Editing a nanobody against a ribonuclease P protein

Target, the ribonuclease P protein component from the Patescibacteria group: MIPKDKRLISKKDFSRVFSKGRIFHGRGLSAKICRNSLEFSRFGLVISTKVSKKAVLRNKARRRLRSIVGRLLPSIKGNQDVAILARKEVLDMTFEQIETSTIHLLEKVGLLKSGDQP

Starting nanobody (VHH): QVQLQESGGGLVQAGGSLRLSCKASGIIKSYPHMTWYRQAPGKERELVALITSKKSYITVDSVKGRFTISRDNVQNTVYLEMNNLKPEDTAVYYCNAFDKESYQTYWGQGTQVTVSS

Predicted structure:
Amino acid sequence: MIPKDKRLISKKDFSRVFSKGRIFHGRGLSAKICRNSLEFSRFGLVISTKVSKKAVLRNKARRRLRSIVGRLLPSIKGNQDVAILARKEVLDMTFEQIETSTIHLLEKVGLLKSGDQP
Amino acid sequence: QVQLQESGGGLVQAGGSLRLSCKASGIIKSYPHMTWYRQAPGKERELVALITSKKSYITVDSVKGRFTISRDNVQNTVYLEMNNLKPEDTAVYYCNAFDKESYQTYWGQGTQVTVSS
Repeated sequence: MIPKDKRLISKKDFSRVFSKGRIFHGRGLSAKICRNSLEFSRFGLVISTKVSKKAVLRNKARRRLRSIVGRLLPSIKGNQDVAILARKEVLDMTFEQIETSTIHLLEKVGLLKSGDQP
Repeated sequence: QVQLQESGGGLVQAGGSLRLSCKASGIIKSYPHMTWYRQAPGKERELVALITSKKSYITVDSVKGRFTISRDNVQNTVYLEMNNLKPEDTAVYYCNAFDKESYQTYWGQGTQVTVSS
């Protein structure tokens, strides 16, 4: 899960990311990204009724994305507010397909740490 | 499409080391992510380590400092060097490749790693 202090929660913060953020596309997912003044990055997961009218399906997709982002946090650079927007395709993807798409998207936006790990 | 073949698994005592290999039939330079996953009995498959074509690394906290991932684009091979192995590392280890152009992923057959106490 994503720790509470690393979640994009407030309406103001979401609005700033949506209005000023730069958008990047991947399979089943898009990311809007905007610099913040924090030492860490924050993540908001957007799964609207346009993805599915069934709350069960939206909640399943949200749970999968929270798990994926939460595990990747140690490998993610700071200073960015990120809204991850799901598209309908995500409902037809396996967990591992969503995971690899998320990683590809994070690399595309320049958020993955590089170099050797201890 | 690429075919992946894992090797290097086996039985090892706790504290020991193994080196897993994942040989690809295609050119791995074309795959921006090469990943090791593992699945322990009764558990869901989980990410262990990932390496990108630009040599960025991801390792999960449970193996950080003990496992190292690398890739050899000439041999079309990805390695997982596993040190200081623990019984909780016991699992089937799977290699995975992601193709950013087709968005397809490819899996190997898996290799068993068993760590005895």

The site centers on a target helix that presents Glu96, Glu99, Thr100, Ile103, His104 and Glu107. Nearby lie the target's Gly26, Arg27 and Ser75, and a loop running on from Leu112. At the start, nanobody framework residues Tyr37 and Trp107 meet the Glu96 end of the helix, His33 of CDR1 and Phe98 of CDR3 lie against its middle, and CDR2 covers the Glu107 end and the loop. Numbering runs sequentially along each chain and follows no antibody scheme.

All structures and outcomes here are computed, and none has been checked by experiment. Each candidate is built on the best design so far, called the baseline, and compared with it. Edited residues always belong to the nanobody.

1. The candidate carries Lys54→Arg, in CDR2, where the lysine only grazes target Glu107. The prediction is essentially unchanged, and the baseline stays. Arg54 finds no steady partner, and nanobody His33 stops packing against target Ile103. Arginine can pair well with a carboxylate, but exchanging one long, flexible cation for another apparently does nothing to hold it there.

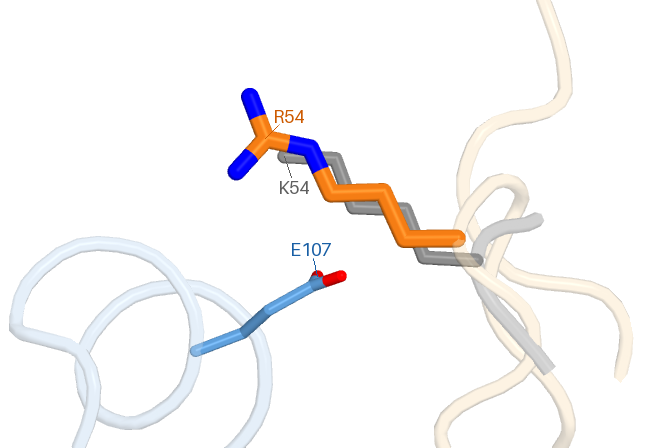
Lys54→Arg beside target Glu107, with the old side chain in gray, the new one in orange and target residues in blue. Throughout, dashed lines are the polar contacts of just the one model drawn; some don't hold up in repeat predictions, and the text doesn't count them.

2. The edits are Tyr57→Arg + Lys100→Pro. In CDR2, Tyr57 rests against target Gly115 and Gln117, while Lys100 in CDR3 brushes target His104. The pair brings a predicted gain and becomes the baseline. Arg57 keeps only the Gly115 contact, and Pro100 remains at the fringe of His104. Elsewhere, nanobody His33 trades its packing on target Ile103 for a hydrogen bond to His104, and nanobody Lys54 settles against target Glu107 with a backbone hydrogen bond. Nanobody Tyr103 loses its backbone bond to target Arg27. Proline may stiffen CDR3, and arginine may suit a loop carrying target Asp116, but their effects cannot be separated.

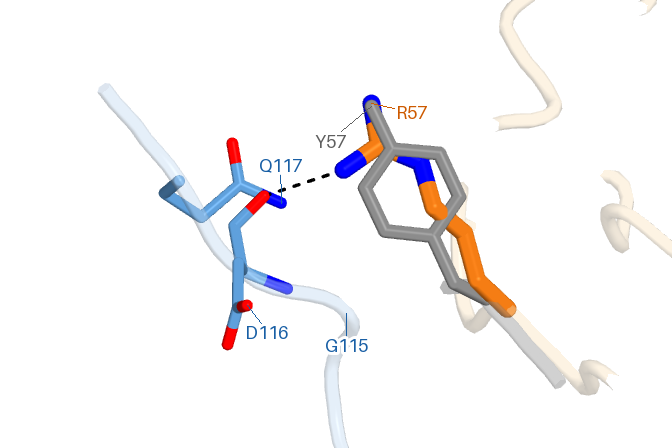
Tyr57→Arg next to target Gly115, Asp116 and Gln117.

3. Next comes Ser56→Ile in CDR2. The serine touches target Leu112 and hydrogen-bonds to the backbone of target Lys113. This single edit yields a predicted gain and is carried forward. Ile56 packs against Leu112 and gives up the hydrogen bond. Nanobody Lys54 also loses its backbone bond to target Glu107, and nanobody Ile58 leaves target Leu72. The likely reason is that covering a leucine with a branched hydrocarbon is worth more here than a polar bond that water could equally supply.

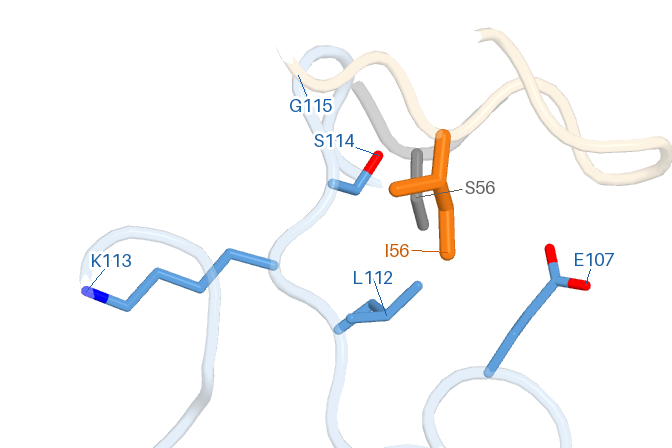
Ser56→Ile with target Leu112, Lys113, Ser114, Gly115 and Glu107.

4. Tyr103→Phe removes the hydroxyl from a CDR3 ring lying against target Gly26 and Arg27. No appreciable gain or loss is predicted, so the baseline keeps tyrosine. Phe103 lies against the same residues, suggesting that the ring makes this contact and the hydroxyl is dispensable. Around target Glu107, hydrogen bonds appear from nanobody Ser53 and the Lys54 backbone while the one from His33 disappears. Nanobody Ile56 also reaches target Lys113.

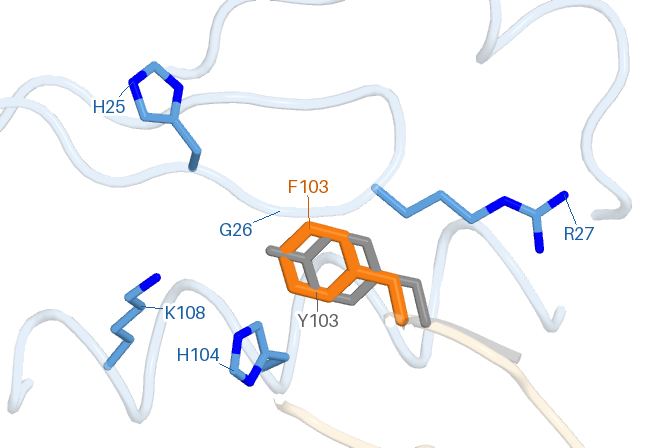
Tyr103→Phe against target His25, Gly26 and Arg27.

5. The candidate tests Thr105→Met in CDR3, where threonine sits just within reach of target Gln97 and Thr100. It comes out level with the baseline and is set aside. Met105 packs against target Glu96, Gln97 and Thr100. Meanwhile, nanobody His33 loses its bond to target Glu107, and nanobody Ile58 shifts from target Ser75 toward Leu72 and Ile103. Methionine probably earns little by covering such a polar patch.

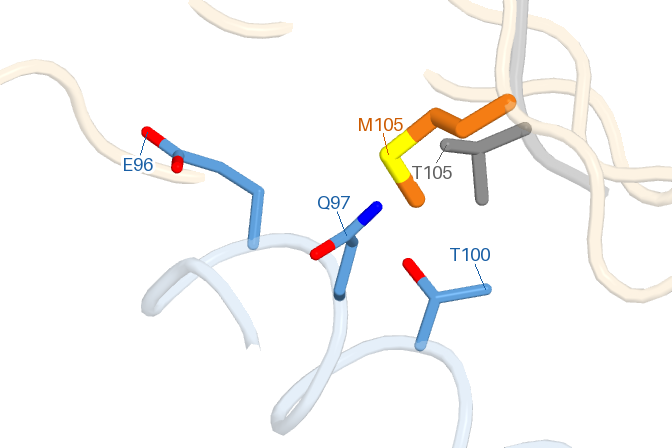
Thr105→Met near target Glu96, Gln97 and Thr100.

6. This candidate combines His33→Asn + Lys54→Tyr + Phe98→Leu, spanning all the CDRs. His33 hydrogen-bonds to target His104 and Glu107 and packs on the former, Lys54 leans on Glu107, and Phe98 covers target Thr100 and His104. A large predicted loss follows, and the edits are dropped. The model cannot place the nanobody reliably, so there are no new contacts to read. Shrinking both rings that meet His104 could hollow out the center of the interface, though Tyr54 may also contribute.

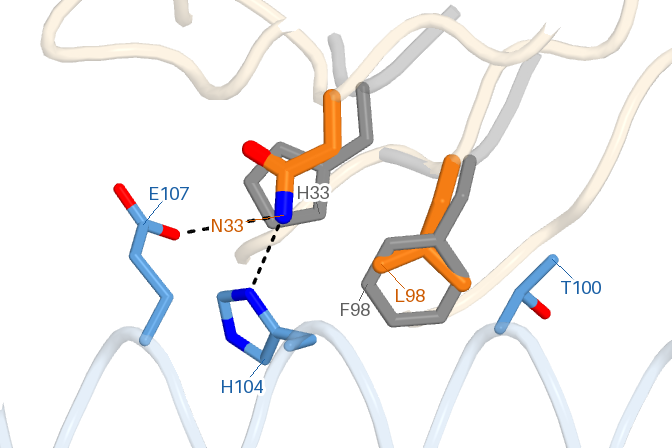
His33→Asn and Phe98→Leu facing target Thr100, His104 and Glu107.

7. The edits are Met34→Val + Lys54→Asn + Tyr103→Phe. Met34 in CDR1 has no stable contact with the target, Lys54 packs against target Glu107, and Tyr103 lies on target Gly26 and Arg27. Together they give a predicted gain, and all enter the baseline. Asn54 hydrogen-bonds to Glu107 through both side chain and backbone while still packing against it. Val34 stays off the target, and Phe103 keeps the ring's contacts. Nanobody Ile56 adds packing on target Lys113, Arg57 a backbone bond to target Ser114, and Phe98 packing on target Ser101. Since Phe103 alone changed little in candidate 4, the short amide at 54 is a plausible source of the gain, but an indirect effect of Val34 cannot be excluded.

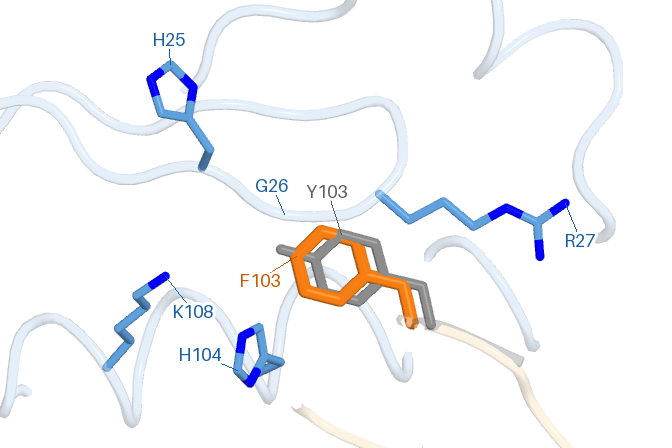
Tyr103→Phe with target His25, Gly26, Arg27, His104 and Lys108.

8. His33→Gln + Thr52→Ser + Lys55→Gly alters CDR1 and CDR2. His33 bonds to target His104 and Glu107, Thr52 both bonds to and packs against Glu107, and Lys55 skims target Ser114. The prediction holds about steady, and the baseline is retained. Gln33 hydrogen-bonds to the target backbone at Thr100 and His104 and packs against Ile103. Ser52 keeps the Glu107 bond without the packing, Gly55 lies at the edge of Glu107, and nanobody Ser53 adds a backbone bond to it. The substitute bonds seem to make up for what is removed.

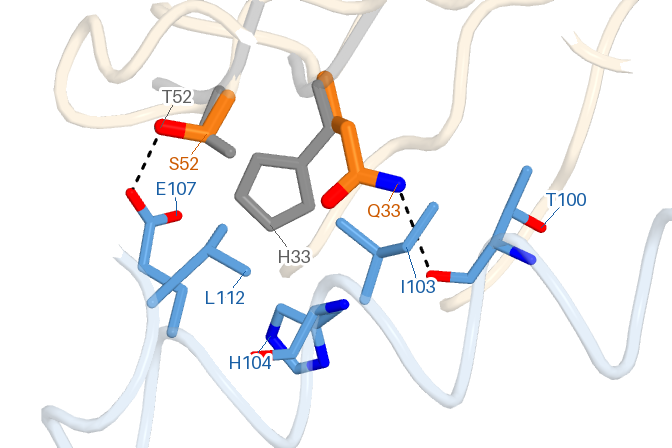
His33→Gln and Thr52→Ser among target Thr100, Ile103, His104, Glu107 and Leu112.

9. The candidate carries Ser53→Gln + Asn54→His + Pro100→Arg. Ser53 is marginal to target Glu107, Asn54 bonds to and packs against it, and Pro100 brushes target His104. The predicted loss is large, and nothing is kept. Gln53 remains marginal, His54 retains a hydrogen bond to Glu107 but loses the backbone bond and packing, and Arg100 now packs on His104. A looser fit around the glutamate, a more flexible CDR3, or both could be responsible.

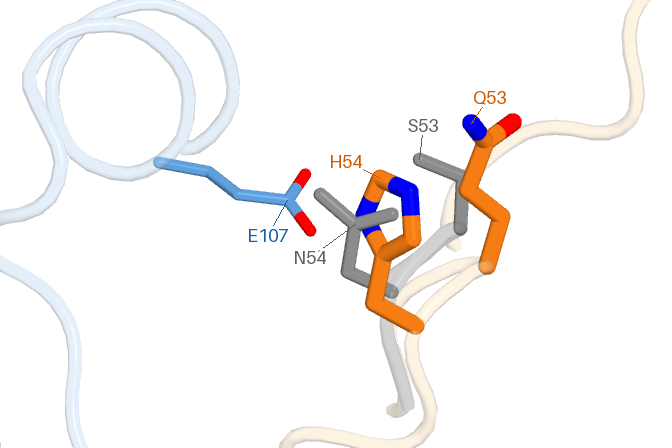
Asn54→His and Ser53→Gln beside target Glu107.

10. Leu50→Asp + Ile56→Ser changes CDR2, where Leu50 packs against target Ile103, and Ile56 against target Leu112 and Lys113. The candidate is discarded after a large predicted loss. No trustworthy binding arrangement emerges. Ser56 reverses the gain of candidate 3, and Asp50 would press a charge against a hydrocarbon side chain near the acidic face of the helix. Both probably cost something, in unknown shares.

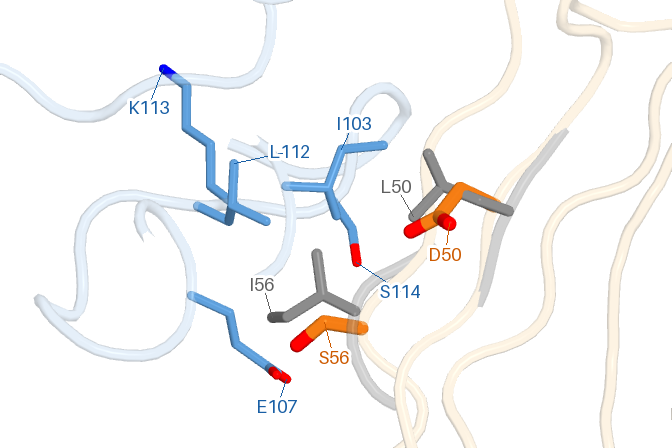
Ile56→Ser and Leu50→Asp, laid onto the baseline's pose, with target Ile103, Glu107, Leu112 and Lys113.

11. Also within CDR2 is Thr52→Ser + Asn54→Lys + Ile58→Leu. Thr52 and Asn54 each bond to and pack against target Glu107, while Ile58 touches target Ser75 and Leu112. The model predicts a large loss, leaving the baseline in place. Ser52 keeps its hydrogen bond but no packing, Lys54 lacks the side-chain bond, and Leu58 exchanges Leu112 for target Leu72. Nanobody Arg57 loses its bond to target Ser114, and Phe98 its contact with target Ser101. Ser52 was tolerated in candidate 8, so suspicion falls more on Lys54 and Leu58, although the combination may matter.

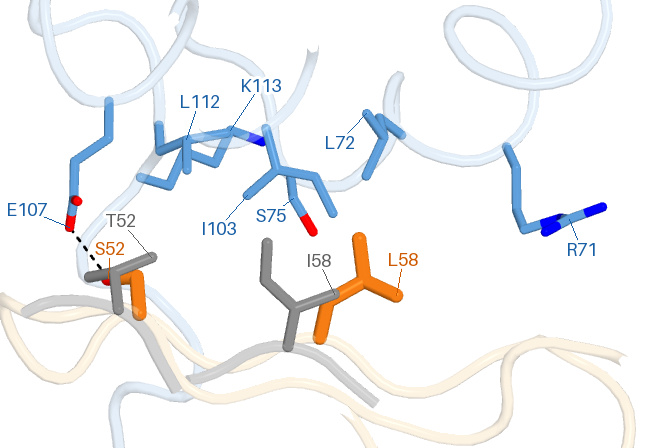
Ile58→Leu and Thr52→Ser with target Leu72, Ser75, Glu107 and Leu112.

12. Thr105→Asn revisits the CDR3 position that only skirts target Gln97 and Thr100. Neither gain nor loss is predicted, and threonine stays. Asn105 forms a hydrogen bond to Thr100. As with methionine, an added contact here brings no advantage, perhaps because an exposed bond merely replaces one to water.

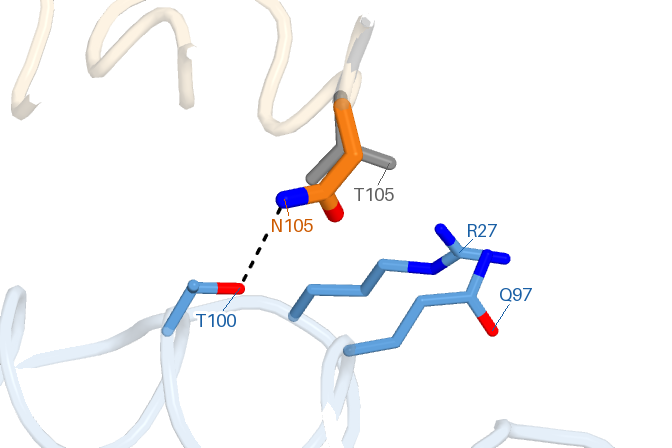
Thr105→Asn near target Arg27, Gln97 and Thr100.

13. The edits are Thr35→Asp + Ser53→Ala + Asn96→Asp. Thr35 in CDR1 and Asn96 in CDR3 lightly touch target Thr100, and Ser53 lightly touches target Glu107. The result is a large predicted loss with no dependable placement of the nanobody, and the baseline stands. The aspartates are the likelier cause, since they would be partly buried opposite a helix already bearing target Glu96, Glu99 and Glu107. No edit in this set is tested alone.

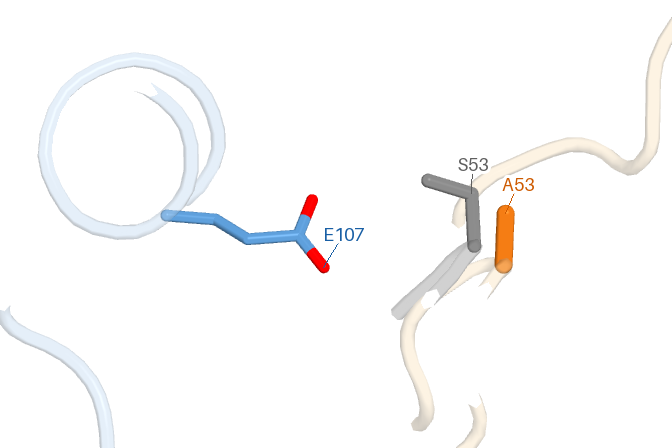
Ser53→Ala, laid onto the baseline's pose, beside target Glu107.

14. Ser53→Lys puts a positive charge where the CDR2 serine grazes target Glu107. The prediction scarcely moves, and the edit is not adopted. Lys53 touches the glutamate no more firmly than serine did. As with Arg54, placing a cation nearby seems insufficient to produce a useful salt bridge.

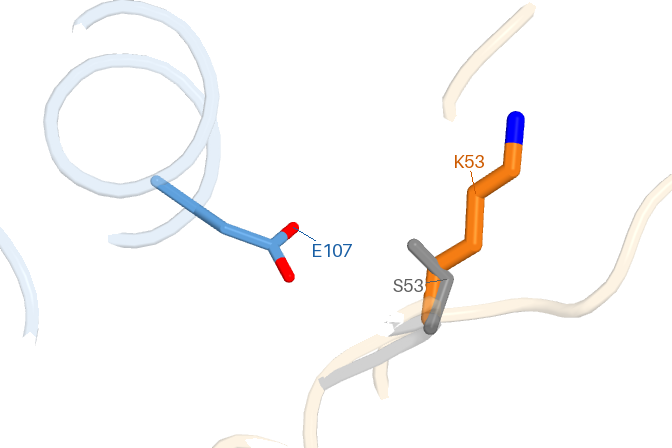
Ser53→Lys next to target Glu107.

15. The candidate pairs Leu50→Met + Pro100→Gln. Leu50 packs against target Ile103, and Pro100 sits at the margin of target His104. It suffers a large predicted loss and is dropped. Met50 still meets Ile103, Gln100 packs on His104, and nanobody Asn54 loses its packing on target Glu107. These modest changes do not explain the size of the loss. As in candidate 9, removing proline may loosen CDR3, or methionine may fit less snugly than leucine.

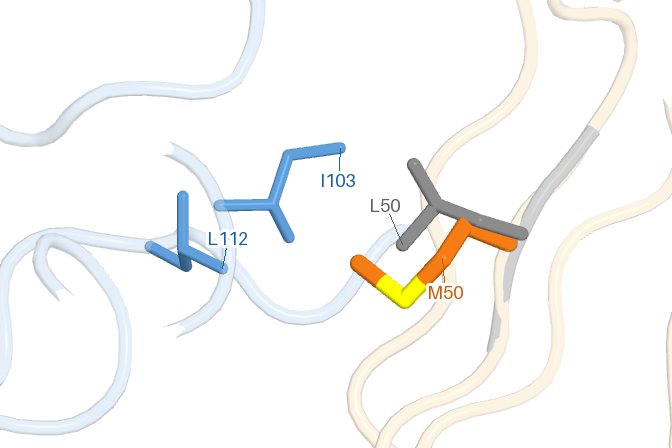
Leu50→Met against target Ile103 and Leu112.

16. Leu50→Ile + Ser53→Phe + Phe103→Gly changes residues that respectively pack on target Ile103, graze target Glu107, and cover target Gly26 and Arg27. Here the predicted loss is large, and the baseline is unchanged. Ile50 keeps the Ile103 contact and Phe53 stays peripheral, while Gly103 offers a backbone bond to Arg27 in place of the ring's packing. Nanobody Pro100 moves against target His104, and Asn54 stops packing on target Glu107. Losing the ring is a plausible cause, though the altered branching at 50 and the bulk at 53 may share in it.

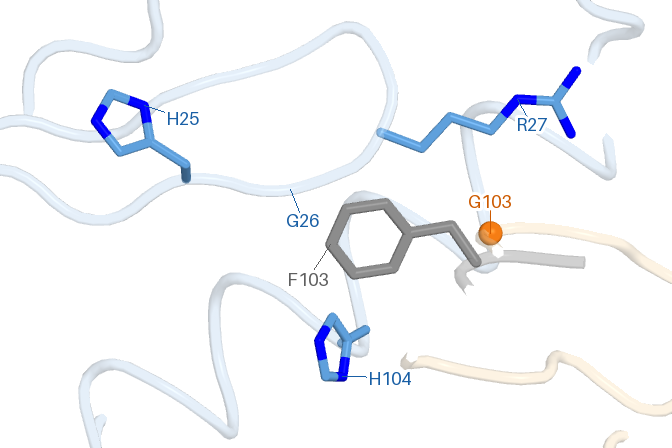
Phe103→Gly with target His25, Gly26, Arg27 and His104.

The best design overall is candidate 7, which carries Met34→Val + Lys54→Asn + Ser56→Ile + Tyr57→Arg + Lys100→Pro + Tyr103→Phe. It shows a large predicted gain over the start, and its interface is modelled with confidence.

Final nanobody: QVQLQESGGGLVQAGGSLRLSCKASGIIKSYPHVTWYRQAPGKERELVALITSNKIRITVDSVKGRFTISRDNVQNTVYLEMNNLKPEDTAVYYCNAFDPESFQTYWGQGTQVTVSS

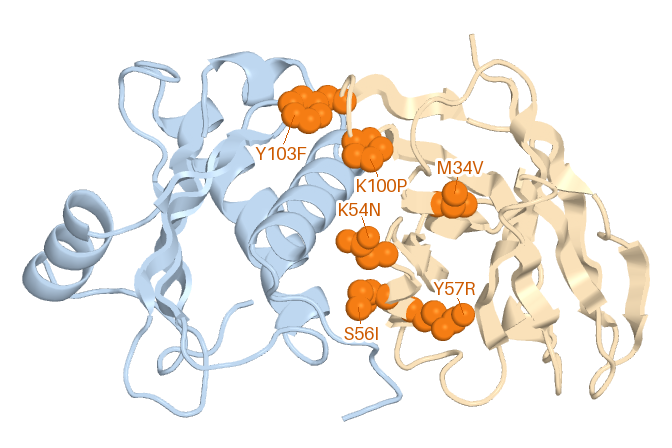
The whole final complex, with the target in pale blue, the nanobody in pale orange and the side chains that differ from the start as orange spheres.

For this target, the predictions favor compact hydrogen-bond donors around its Glu107, supplied by nanobody His33, Thr52 and Asn54. Beside these they favor hydrocarbon packing, with nanobody Leu50 on target Ile103, Ile56 on target Leu112 and Lys113, and Ile58 on target Ser75 and Leu112. Ile56 has the clearest support, being the only edit to give a predicted gain by itself.

Aromatic rings fill out the modelled interface. Nanobody Phe98 covers target Thr100, Ser101 and His104, either Phe or Tyr at 103 lies on target Gly26 and Arg27, and framework Tyr37 and Trp107 meet target Glu96, with Tyr37 also bonding to Glu99. Nanobody Arg57 makes backbone bonds with target Ser114 and Gly115. It is worth keeping together with Pro100, although neither is assessed alone.

The predictions argue against aspartates facing the helix, against shrinking the rings at nanobody positions 98 and 103, and against replacing Leu50 or Pro100, with the caution that all these losses come from combined edits. Long cations at nanobody positions 53 and 54, and extra contacts from position 105, bring no predicted benefit.